Researcher: The target is a UPF0033 domain-containing protein from Clostridia, or possibly one domain of it: MIWELISFGEICPLPLLKAIEKYKKMEKGDVLKIVVDHSCSLKNIQEYFLKLNCSVEIDEVLNGVWEIYIKK

The starting antibody Fv, with heavy (HC) and light (LC) chains each numbered sequentially, is: VH: EVQLVQSGPEVKKPGASIKVSCRASGYTFTKYVMTWVRQAPGQGLEWMGWIIVEYGYANSAQKFQGRVTMTTDTSTSTAYMEVRSLRSDDTAVYYCARADPDDPYSLSLAYWGQGTLVTVSS VL: DIVMTQSPLSLPVTLGQPASISCRSSRGVVTRKGTNVLNWFQQRPGQSPRRLIHNASNRSSGVPDRFSGSGSRTDFTLKISRVEAEDVGVYYCMQIYDEPPTFGQGTKVEIK

A model of the two together, with the target as the first chain:
């Protein structure tokens, strides 16, 4: 199952907090797709979920817009 | 009433560590981000970092990474900020500050502790 | 890092007269949703900072209506319509748009 979080115009640490709330509801093997437009969120989200031993994949899909994929 | 009560002033020698406490009351401690800011004597304000209390995730300014650790004890509603390998230019008043009640996950510094003077001298 | 530049750095004012403090950021501090994430703080002598204004123009709870904030993107202003003796202190702008959050150098307001 793919969960989605759109976090445009939101600043750190708000996108991370929303990502964690979605992640808590996910089942093992689910993927969370996060769309952010603020680079500090890349660092916070990647660092947090790597410490949980999640696979984290980041793509810059437009200039200044990133998609982050977290697998539970 | 929201209160942030910090530990008292301290004098330290270069190379030592300091751990400043910030005891919170009057609100749900785990629902807010706690921020640390310092002010050298006669100088302006400098952001040090924040901790998301509920999840124990801390982020500090790059200049402090490797020397600063931010933690909490939710059983006592207390935030801690430790600076290791102190130098004379770490002499400052250290403040804890809490987010706005209308945006509990924001870095907006609506409420401030009274400050803790840390003096580093040989 | 976003540099916040305040002017003037020292502002002697006559009691009862208006005061105006400028804050300029090196980059826009406005989100895609149009929010200017710029705060103003007052630090009275010997006290902790107190937030006056959030999001450029929103007066914080308990702050007298003689304080107002305005501006957008890179240019912001804090105004005191009629300065009172209790307004002596240092005023700081702060952006929280990008990490690290940064403060201006401060503007010292004093009664002349």
């Amino acid at each position: 199952m793919i969960w989605e979080l759109i976090s445009f115009g939101e600043i750190c640490p708000l996108p991370l907090l929303k990502a964690i709330e979605k992640y808590k509801k996910m089942e093992k093997g689910d993927v969370l797709k996060i769309v952010v437009d603020h680079s500090c969120s890349l660092k916070n989200i990647q660092e947090y979920f790597l410490k949980l031993n999640c696979s984290v994949e980041i793509d810059e899909v437009l200039n200044g817009v990133w998609e982050i994929y977290i697998k539970k | 009433e929201v209160q942030l009560v910090q530990s008292g002033p301290e004098v330290k020698k270069p190379g030592a560590s300091i751990k400043v406490s910030c005891r919170a009351s009057g609100y749900t401690f785990t629902k807010y981000v706690m921020t640390w800011v310092r002010q050298a004597p006669g100088q302006g304000l400098e952001w040090m970092g924040w901790i998301i209390v509920e999840y124990g995730y801390a982020n500090s300014a790059q200049k402090f990474q490797g020397r600063v650790t931010m933690t909490t004890d939710t059983s006592t509603s207390t935030a801690y900020m430790e600076v290791r390998s102190l130098r004379s230019d770490d002499t400052a008043v250290y403040y804890c500050a809490r987010a706005d009640p209308d945006d509990p996950y924001s870095l907006s510094l609506a409420y401030w502790g009274q400050g803790t003077l840390v003096t580093v001298s040989s | 890092d976003i540099v916040m530049t305040q002017s003037p750095l020292s502002l002697p004012v006559t009691l009862g007269q208006p005061a105006s403090i400028s804050c300029r950021s090196s980059r826009g501090v406005v989100t895609r949703k149009g929010t200017n994430v710029l705060n103003w703080f007052q630090q009275r002598p010997g006290q902790s900072p107190r937030r006056l204004i959030h999001n450029a123009s929103n007066r914080s709870s308990g702050v007298p209506d003689r304080f107002s904030g305005s501006g957008s993107r890179t240019d912001f202003t804090l105004k005191i319509s009629r300065v009172e003796a209790e307004d002596v202190g240092v005023y700081y702008c702060m952006q929280i748009y990008d990490e690290p959050p940064t403060f201006g150098q401060g503007t010292k307001v004093e009664i002349k």

Modeller: Every structure here, and every gain, loss or tie, is a computed estimate rather than a measurement.

Researcher: What about HC Y57N + HC N59S + LC E99Y? In CDR-H2, HC Tyr57 lies against target Leu16, Asn44, Glu47 and Tyr48, hydrogen-bonding to Glu47. HC Asn59 grazes target Lys43 and Asn44, while LC Glu99 in CDR-L3 skims Cys12, Cys40 and Asn44.

Modeller: This mutant is far inferior to the start by the score. It has no reliable pose, so contacts cannot single out a replacement.

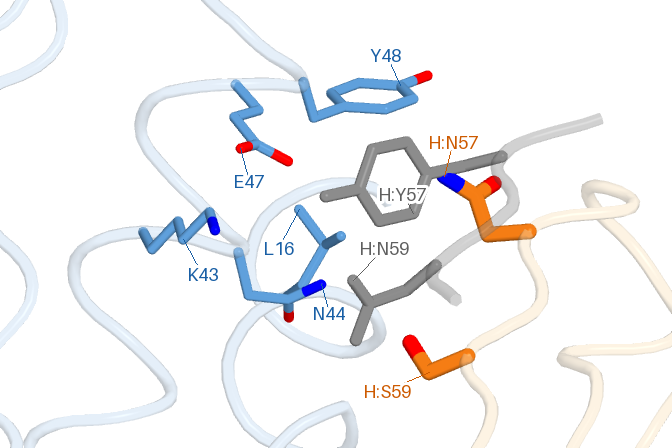
HC Y57N + HC N59S near target Leu16, Lys43, Asn44, Glu47 and Tyr48, with old side chains gray, new ones orange and target residues blue. Only one of the repeated predictions is pictured each time, with dashes for its possible hydrogen bonds; the description keeps to bonds found in a majority of the models.

Researcher: And HC I52V + HC Y55K + HC Y105F? HC Ile52 touches target Leu16 and Leu17. HC Tyr55 covers target Leu17, Ile20, Lys24 and Tyr48 and hydrogen-bonds to Glu21. HC Tyr105, in CDR-H3, meets target Leu17.

Modeller: By the model, it is less likely to bind. The pose is uncertain, though a smaller valine and a charged lysine may suit this largely hydrophobic helix face poorly.

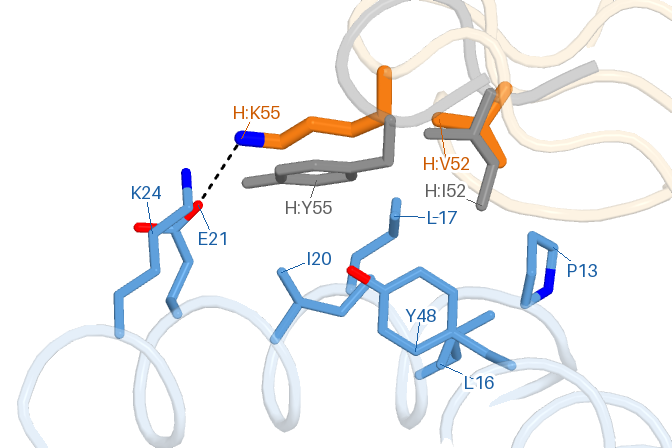
HC Y55K + HC I52V beside target Leu16, Leu17, Ile20, Glu21, Lys24 and Tyr48.

Researcher: LC Thr31, in CDR-L1, rests against target Gly9. How does LC T31Y fare?

Modeller: It is much less likely to bind, by the model, and finds no dependable pose. A tyrosine may be too bulky so close to the target's loop.

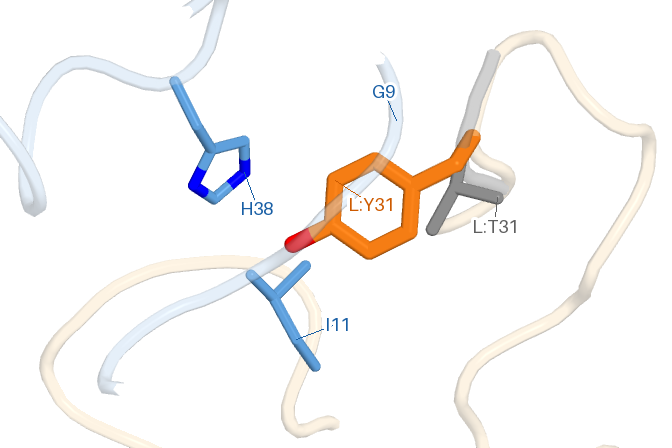
LC T31Y, laid onto the earlier design's pose, near target Gly9, Ile11 and His38.

Researcher: Take HC Y55L + HC Y105D + LC I96P. Both tyrosines touch target Leu17, and LC Ile96 contacts target Ile11.

Modeller: The score is about level, so the start remains the working design. HC Leu55 meets target Leu16, Ile20 and Tyr48, without the Glu21 hydrogen bond. HC Asp105 and LC Pro96 only brush target Ile11, and LC Val37 loses its contact there. Leucine's hydrophobic contact may be an adequate substitute for the ring.

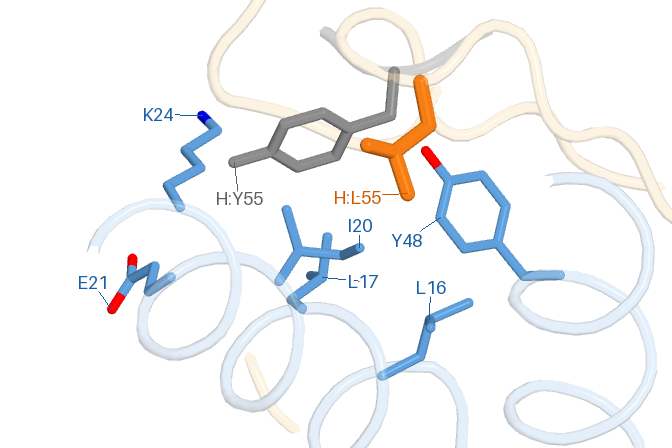
HC Y55L among target Leu16, Leu17, Ile20, Glu21, Lys24 and Tyr48.

Researcher: What of LC E99Y alone, where the glutamate skims target Cys12, Cys40 and Asn44?

Modeller: It is far inferior by the score, with no trustworthy pose. The ring may not fit, or the charge may be missed near target Lys43. This replacement could by itself account for the first mutant's drop.

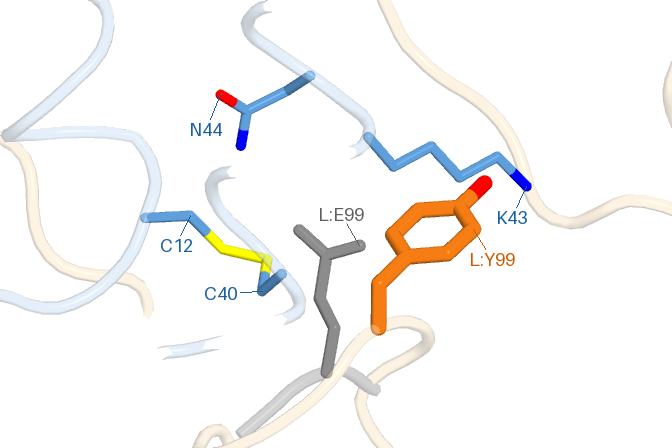
LC E99Y near target Cys12, Cys40, Lys43 and Asn44.

Researcher: Consider HC Y57F + LC Y97T. HC Tyr57 hydrogen-bonds to target Glu47, while LC Tyr97 leans on target His38 and makes a backbone hydrogen bond to it.

Modeller: The model rates this more likely to bind, and it becomes the working design. HC Phe57 retains target Leu16, Glu47 and Tyr48, losing the hydrogen bond and the Asn44 contact. LC Thr97 only grazes target Ile11 and His38. The hydroxyl at HC 57 seems dispensable, but the contacts don't explain the gain, and either replacement could be responsible.

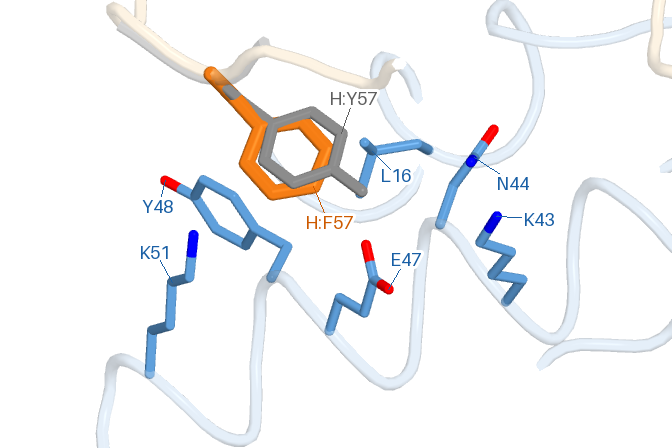
HC Y57F with target Leu16, Lys43, Asn44, Glu47, Tyr48 and Lys51.

Researcher: How about HC Y105T + LC R32Y? HC Tyr105 touches target Leu17, and LC Arg32 forms a salt bridge with target Asp37.

Modeller: That is inferior to the working design by the score. HC Thr105 merely brushes target Ile11. LC Tyr32 contacts target Asp37 and Val65, with a backbone hydrogen bond to Asp37. Losing the charge pair may be the cost, although HC Tyr55 also loses its bond to target Glu21.

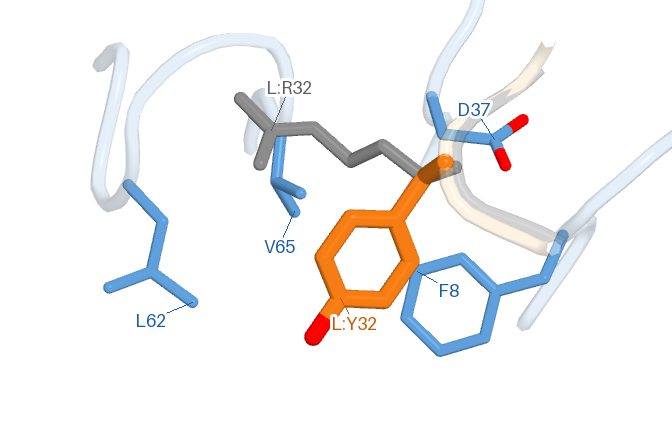
LC R32Y, with the old binder laid onto the new pose, near target Phe8, Asp37, Leu62 and Val65.

Researcher: LC Thr97 makes only glancing contact with target Ile11 and His38. What does LC T97N do?

Modeller: By the score it is far superior, and it is carried forward. LC Asn97 hydrogen-bonds to target His38 through both backbone and side chain, and HC Asn59 gains a hydrogen bond to target Lys43. The amide probably has the reach and geometry to pair with that histidine.

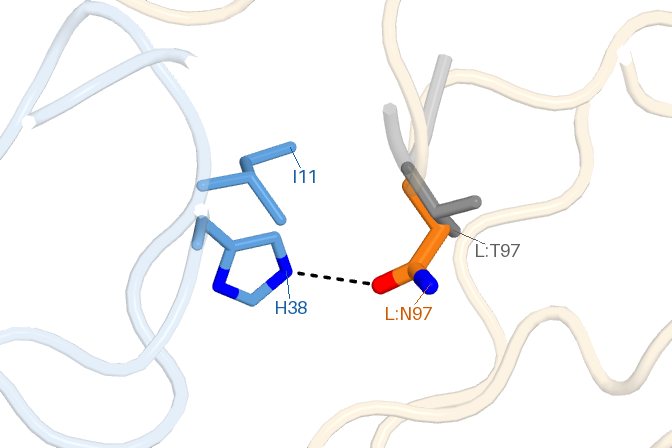
LC T97N beside target Ile11 and His38.

Researcher: Next is HC V33L + HC L107G + LC V37W. HC Val33, in CDR-H1, grazes target Pro13, which HC Leu107 lies against. LC Val37 now just brushes target Ile11.

Modeller: This mutant is more likely to bind, by the model, so all three join the working design. HC Leu33 and HC Ile52 now press against target Pro13, HC Gly107 makes no stable contact, and LC Trp37 covers target Ile11. LC Asn97 loses its side-chain bond to target His38, and LC Glu99 a salt bridge to Lys43. Closer hydrophobic packing may outweigh those losses, though no single replacement can be credited.

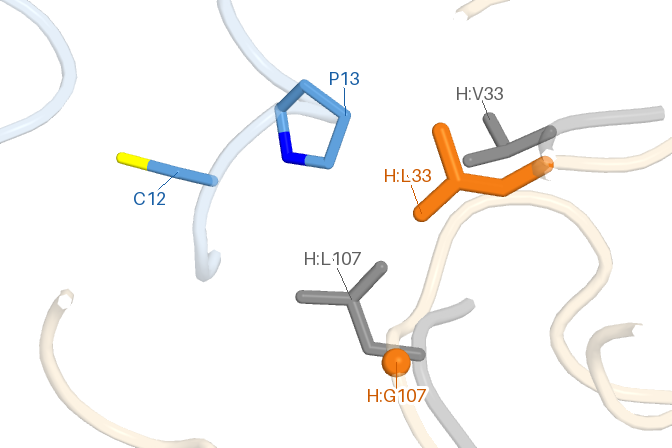
HC V33L + HC L107G near target Cys12 and Pro13.

Researcher: And HC W50Y + LC K33W? HC Trp50 spans target Pro13 and Asn44. LC Lys33 touches target Gly9 and pairs with Glu10.

Modeller: The result is inferior by the score. HC Tyr50 keeps only target Pro13. LC Trp33 contacts target Phe8 and Gly9 and hydrogen-bonds to the Phe8 backbone. That apparently doesn't repay the lost salt bridge, the smaller ring and LC Asn97's lost backbone bond to target His38.

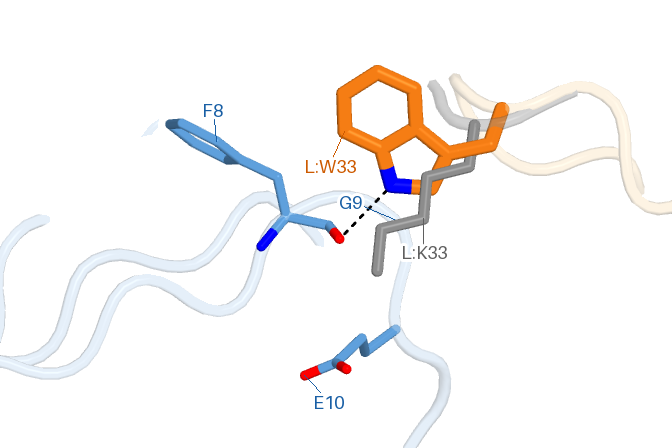
LC K33W beside target Phe8, Gly9 and Glu10.

Researcher: HC Asn59 hydrogen-bonds to target Lys43. What happens with HC N59L?

Modeller: The model makes it far less likely to bind. HC Leu59 sits against target Asn44 and Glu47 but cannot accept lysine's hydrogen bond, and LC Asn97's backbone bond to target His38 also disappears. This polar patch seems to want a polar partner.

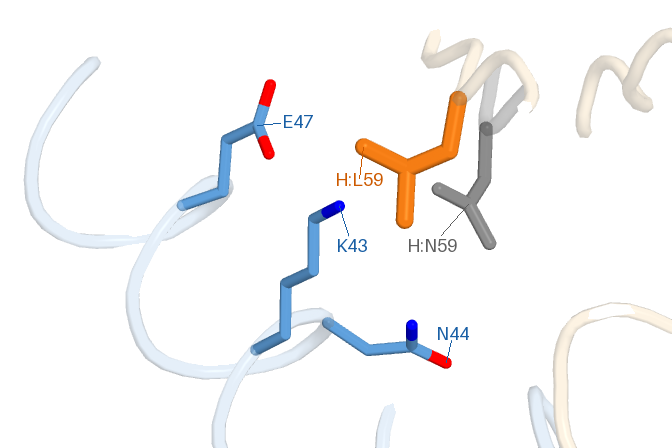
HC N59L near target Lys43, Asn44 and Glu47.

Researcher: What about HC F57V + HC Y105N? HC Phe57 touches target Leu16, Glu47 and Tyr48, and HC Tyr105 meets target Leu17.

Modeller: The score hardly moves, and neither is kept. HC Val57 retains only target Tyr48, while HC Asn105 reaches target Leu14 and Leu17. Evidently a ring is not essential at either position, though one change might offset the other.

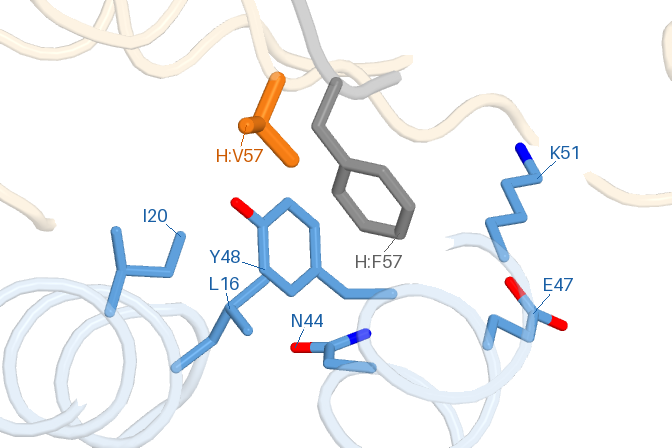
HC F57V with target Leu16, Ile20, Asn44, Glu47, Tyr48 and Lys51.

Researcher: LC Thr31 now touches target Gly9 and His38. How does LC T31V compare?

Modeller: It is less likely to bind, by the model. LC Val31 keeps both contacts and adds target Asp37, but LC Lys33 loses its salt bridge to target Glu10. Valine is about threonine's size, so polarity may matter here as well as bulk.

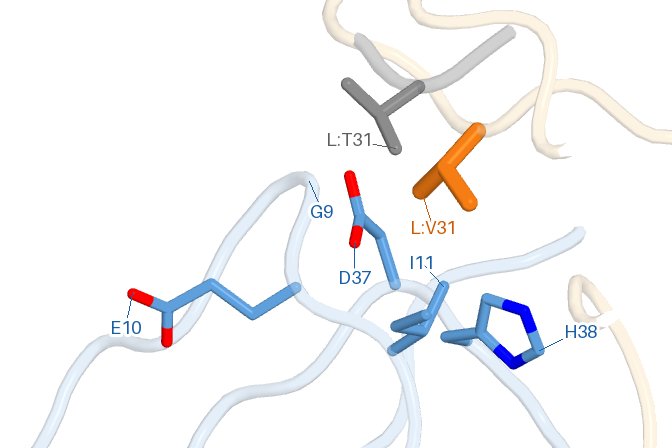
LC T31V among target Gly9, Glu10, Ile11, Asp37 and His38.

Researcher: Take HC F57Y + HC Y105L, again replacing the rings against target Leu16, Glu47 and Tyr48 and against Leu17.

Modeller: By the score, this pair is far inferior. HC Tyr57 recovers its target Asn44 contact and Glu47 hydrogen bond, while HC Leu105 has no lasting contact. The contacts don't explain so large a fall, but a restored hydrogen bond evidently guarantees nothing.

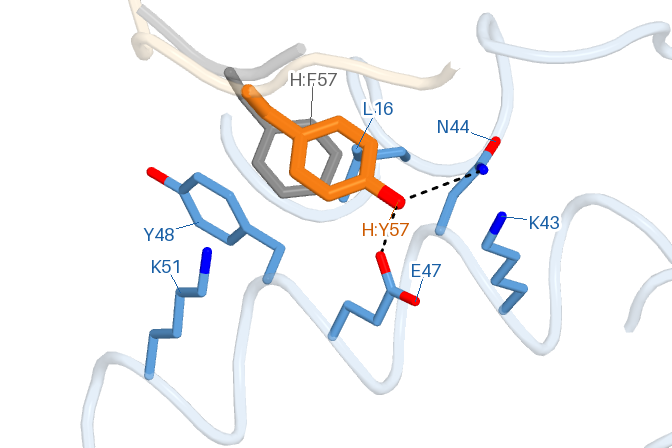
HC F57Y with target Leu16, Lys43, Asn44, Glu47, Tyr48 and Lys51.

Researcher: And HC Y105H alone, where the tyrosine meets target Leu17?

Modeller: It is about as likely to bind, by the model, so tyrosine stays. HC His105 still touches target Leu17, suggesting that a smaller polar ring can do the same job.

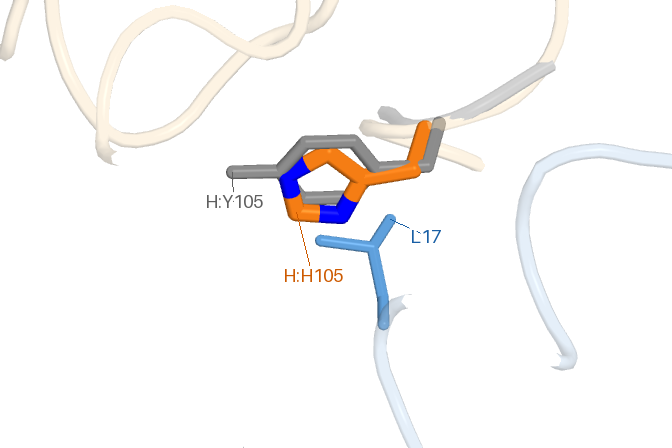
HC Y105H beside target Leu17.

Researcher: Consider HC W50S + LC I96F + LC D98R. HC Trp50 covers target Pro13 and Asn44, LC Ile96 contacts target Ile11, and LC Asp98 skims target His38.

Modeller: That mutant is much inferior by the score, and its pose is unreliable. Removing tryptophan could leave a cavity, but the added bulk and charge reversal in CDR-L3 might also contribute.

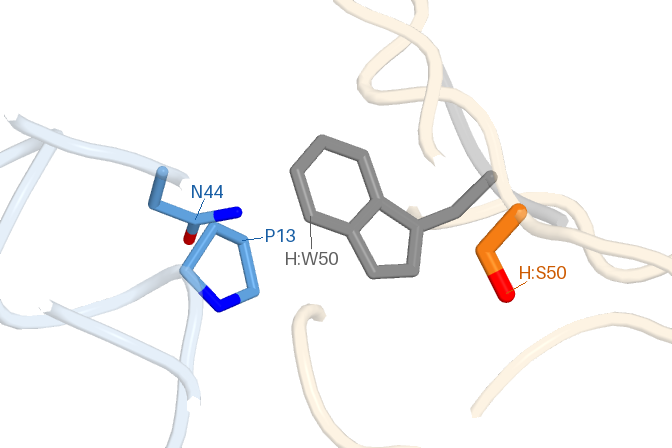
HC W50S near target Pro13 and Asn44.

Researcher: What of HC L33M + HC Y55H + HC F57L? HC Leu33 touches target Pro13. HC Tyr55 covers target Leu17, Ile20 and Lys24, now hydrogen-bonding to Lys24. HC Phe57 meets target Leu16, Glu47 and Tyr48.

Modeller: The model finds it less likely to bind. HC Met33 keeps target Pro13, HC His55 touches Leu17 and hydrogen-bonds to Glu21, and HC Leu57 retains only Tyr48. Since valine at HC 57 was tolerated with the same reduced contact, the additional loss of target Ile20 may be what hurts.

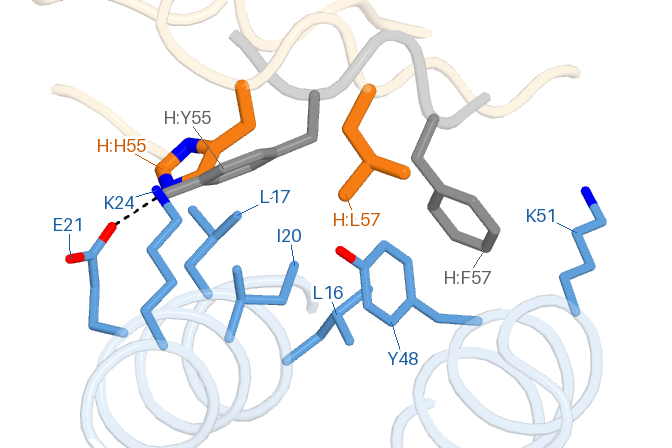
HC Y55H + HC F57L among target Leu16, Leu17, Ile20, Glu21, Lys24, Tyr48 and Lys51.

Researcher: Which design comes out best?

Modeller: The working design, with HC V33L + HC Y57F + HC L107G + LC V37W + LC Y97N. It is far superior to the start by the score, with a confidently predicted interface. Its sequence is: VH: EVQLVQSGPEVKKPGASIKVSCRASGYTFTKYLMTWVRQAPGQGLEWMGWIIVEYGFANSAQKFQGRVTMTTDTSTSTAYMEVRSLRSDDTAVYYCARADPDDPYSGSLAYWGQGTLVTVSS VL: DIVMTQSPLSLPVTLGQPASISCRSSRGVVTRKGTNWLNWFQQRPGQSPRRLIHNASNRSSGVPDRFSGSGSRTDFTLKISRVEAEDVGVYYCMQINDEPPTFGQGTKVEIK

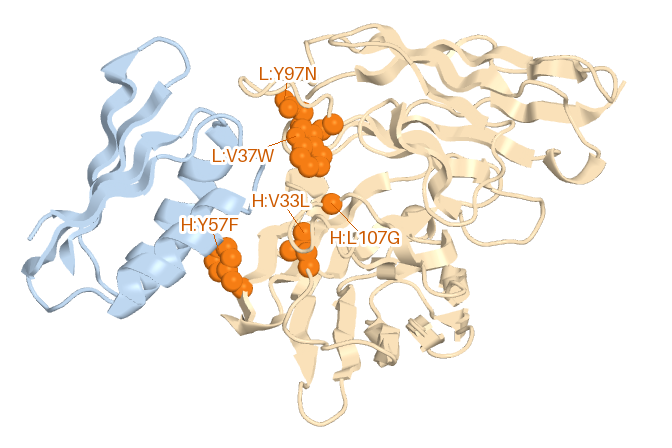
The final complex, with the target pale blue, the binder pale orange and side chains that differ from the start as orange spheres.

Researcher: So what does this target want from a binder?

Modeller: The predictions favor hydrophobic cover for the target's Ile11 and Pro13 loop: LC Trp37 and LC Ile96 on Ile11, and HC Leu33, HC Trp50 and HC Ile52 on Pro13. On the target's helices, they favor tyrosine or perhaps leucine at HC 55 reaching Ile20, and phenylalanine or perhaps valine at HC 57 against Tyr48. HC 105 accepts histidine as well as tyrosine.

The best-supported polar choices are LC Asn97 at target His38, HC Asn59 at target Lys43, and the small LC Thr31 by target Gly9. The salt bridges from LC Arg32 to target Asp37 and LC Lys33 to target Glu10 also look worth keeping. The predictions argue against tyrosine at LC 31 or LC 99, valine at LC 31 and leucine at HC 59, and, less certainly, against shrinking HC Trp50.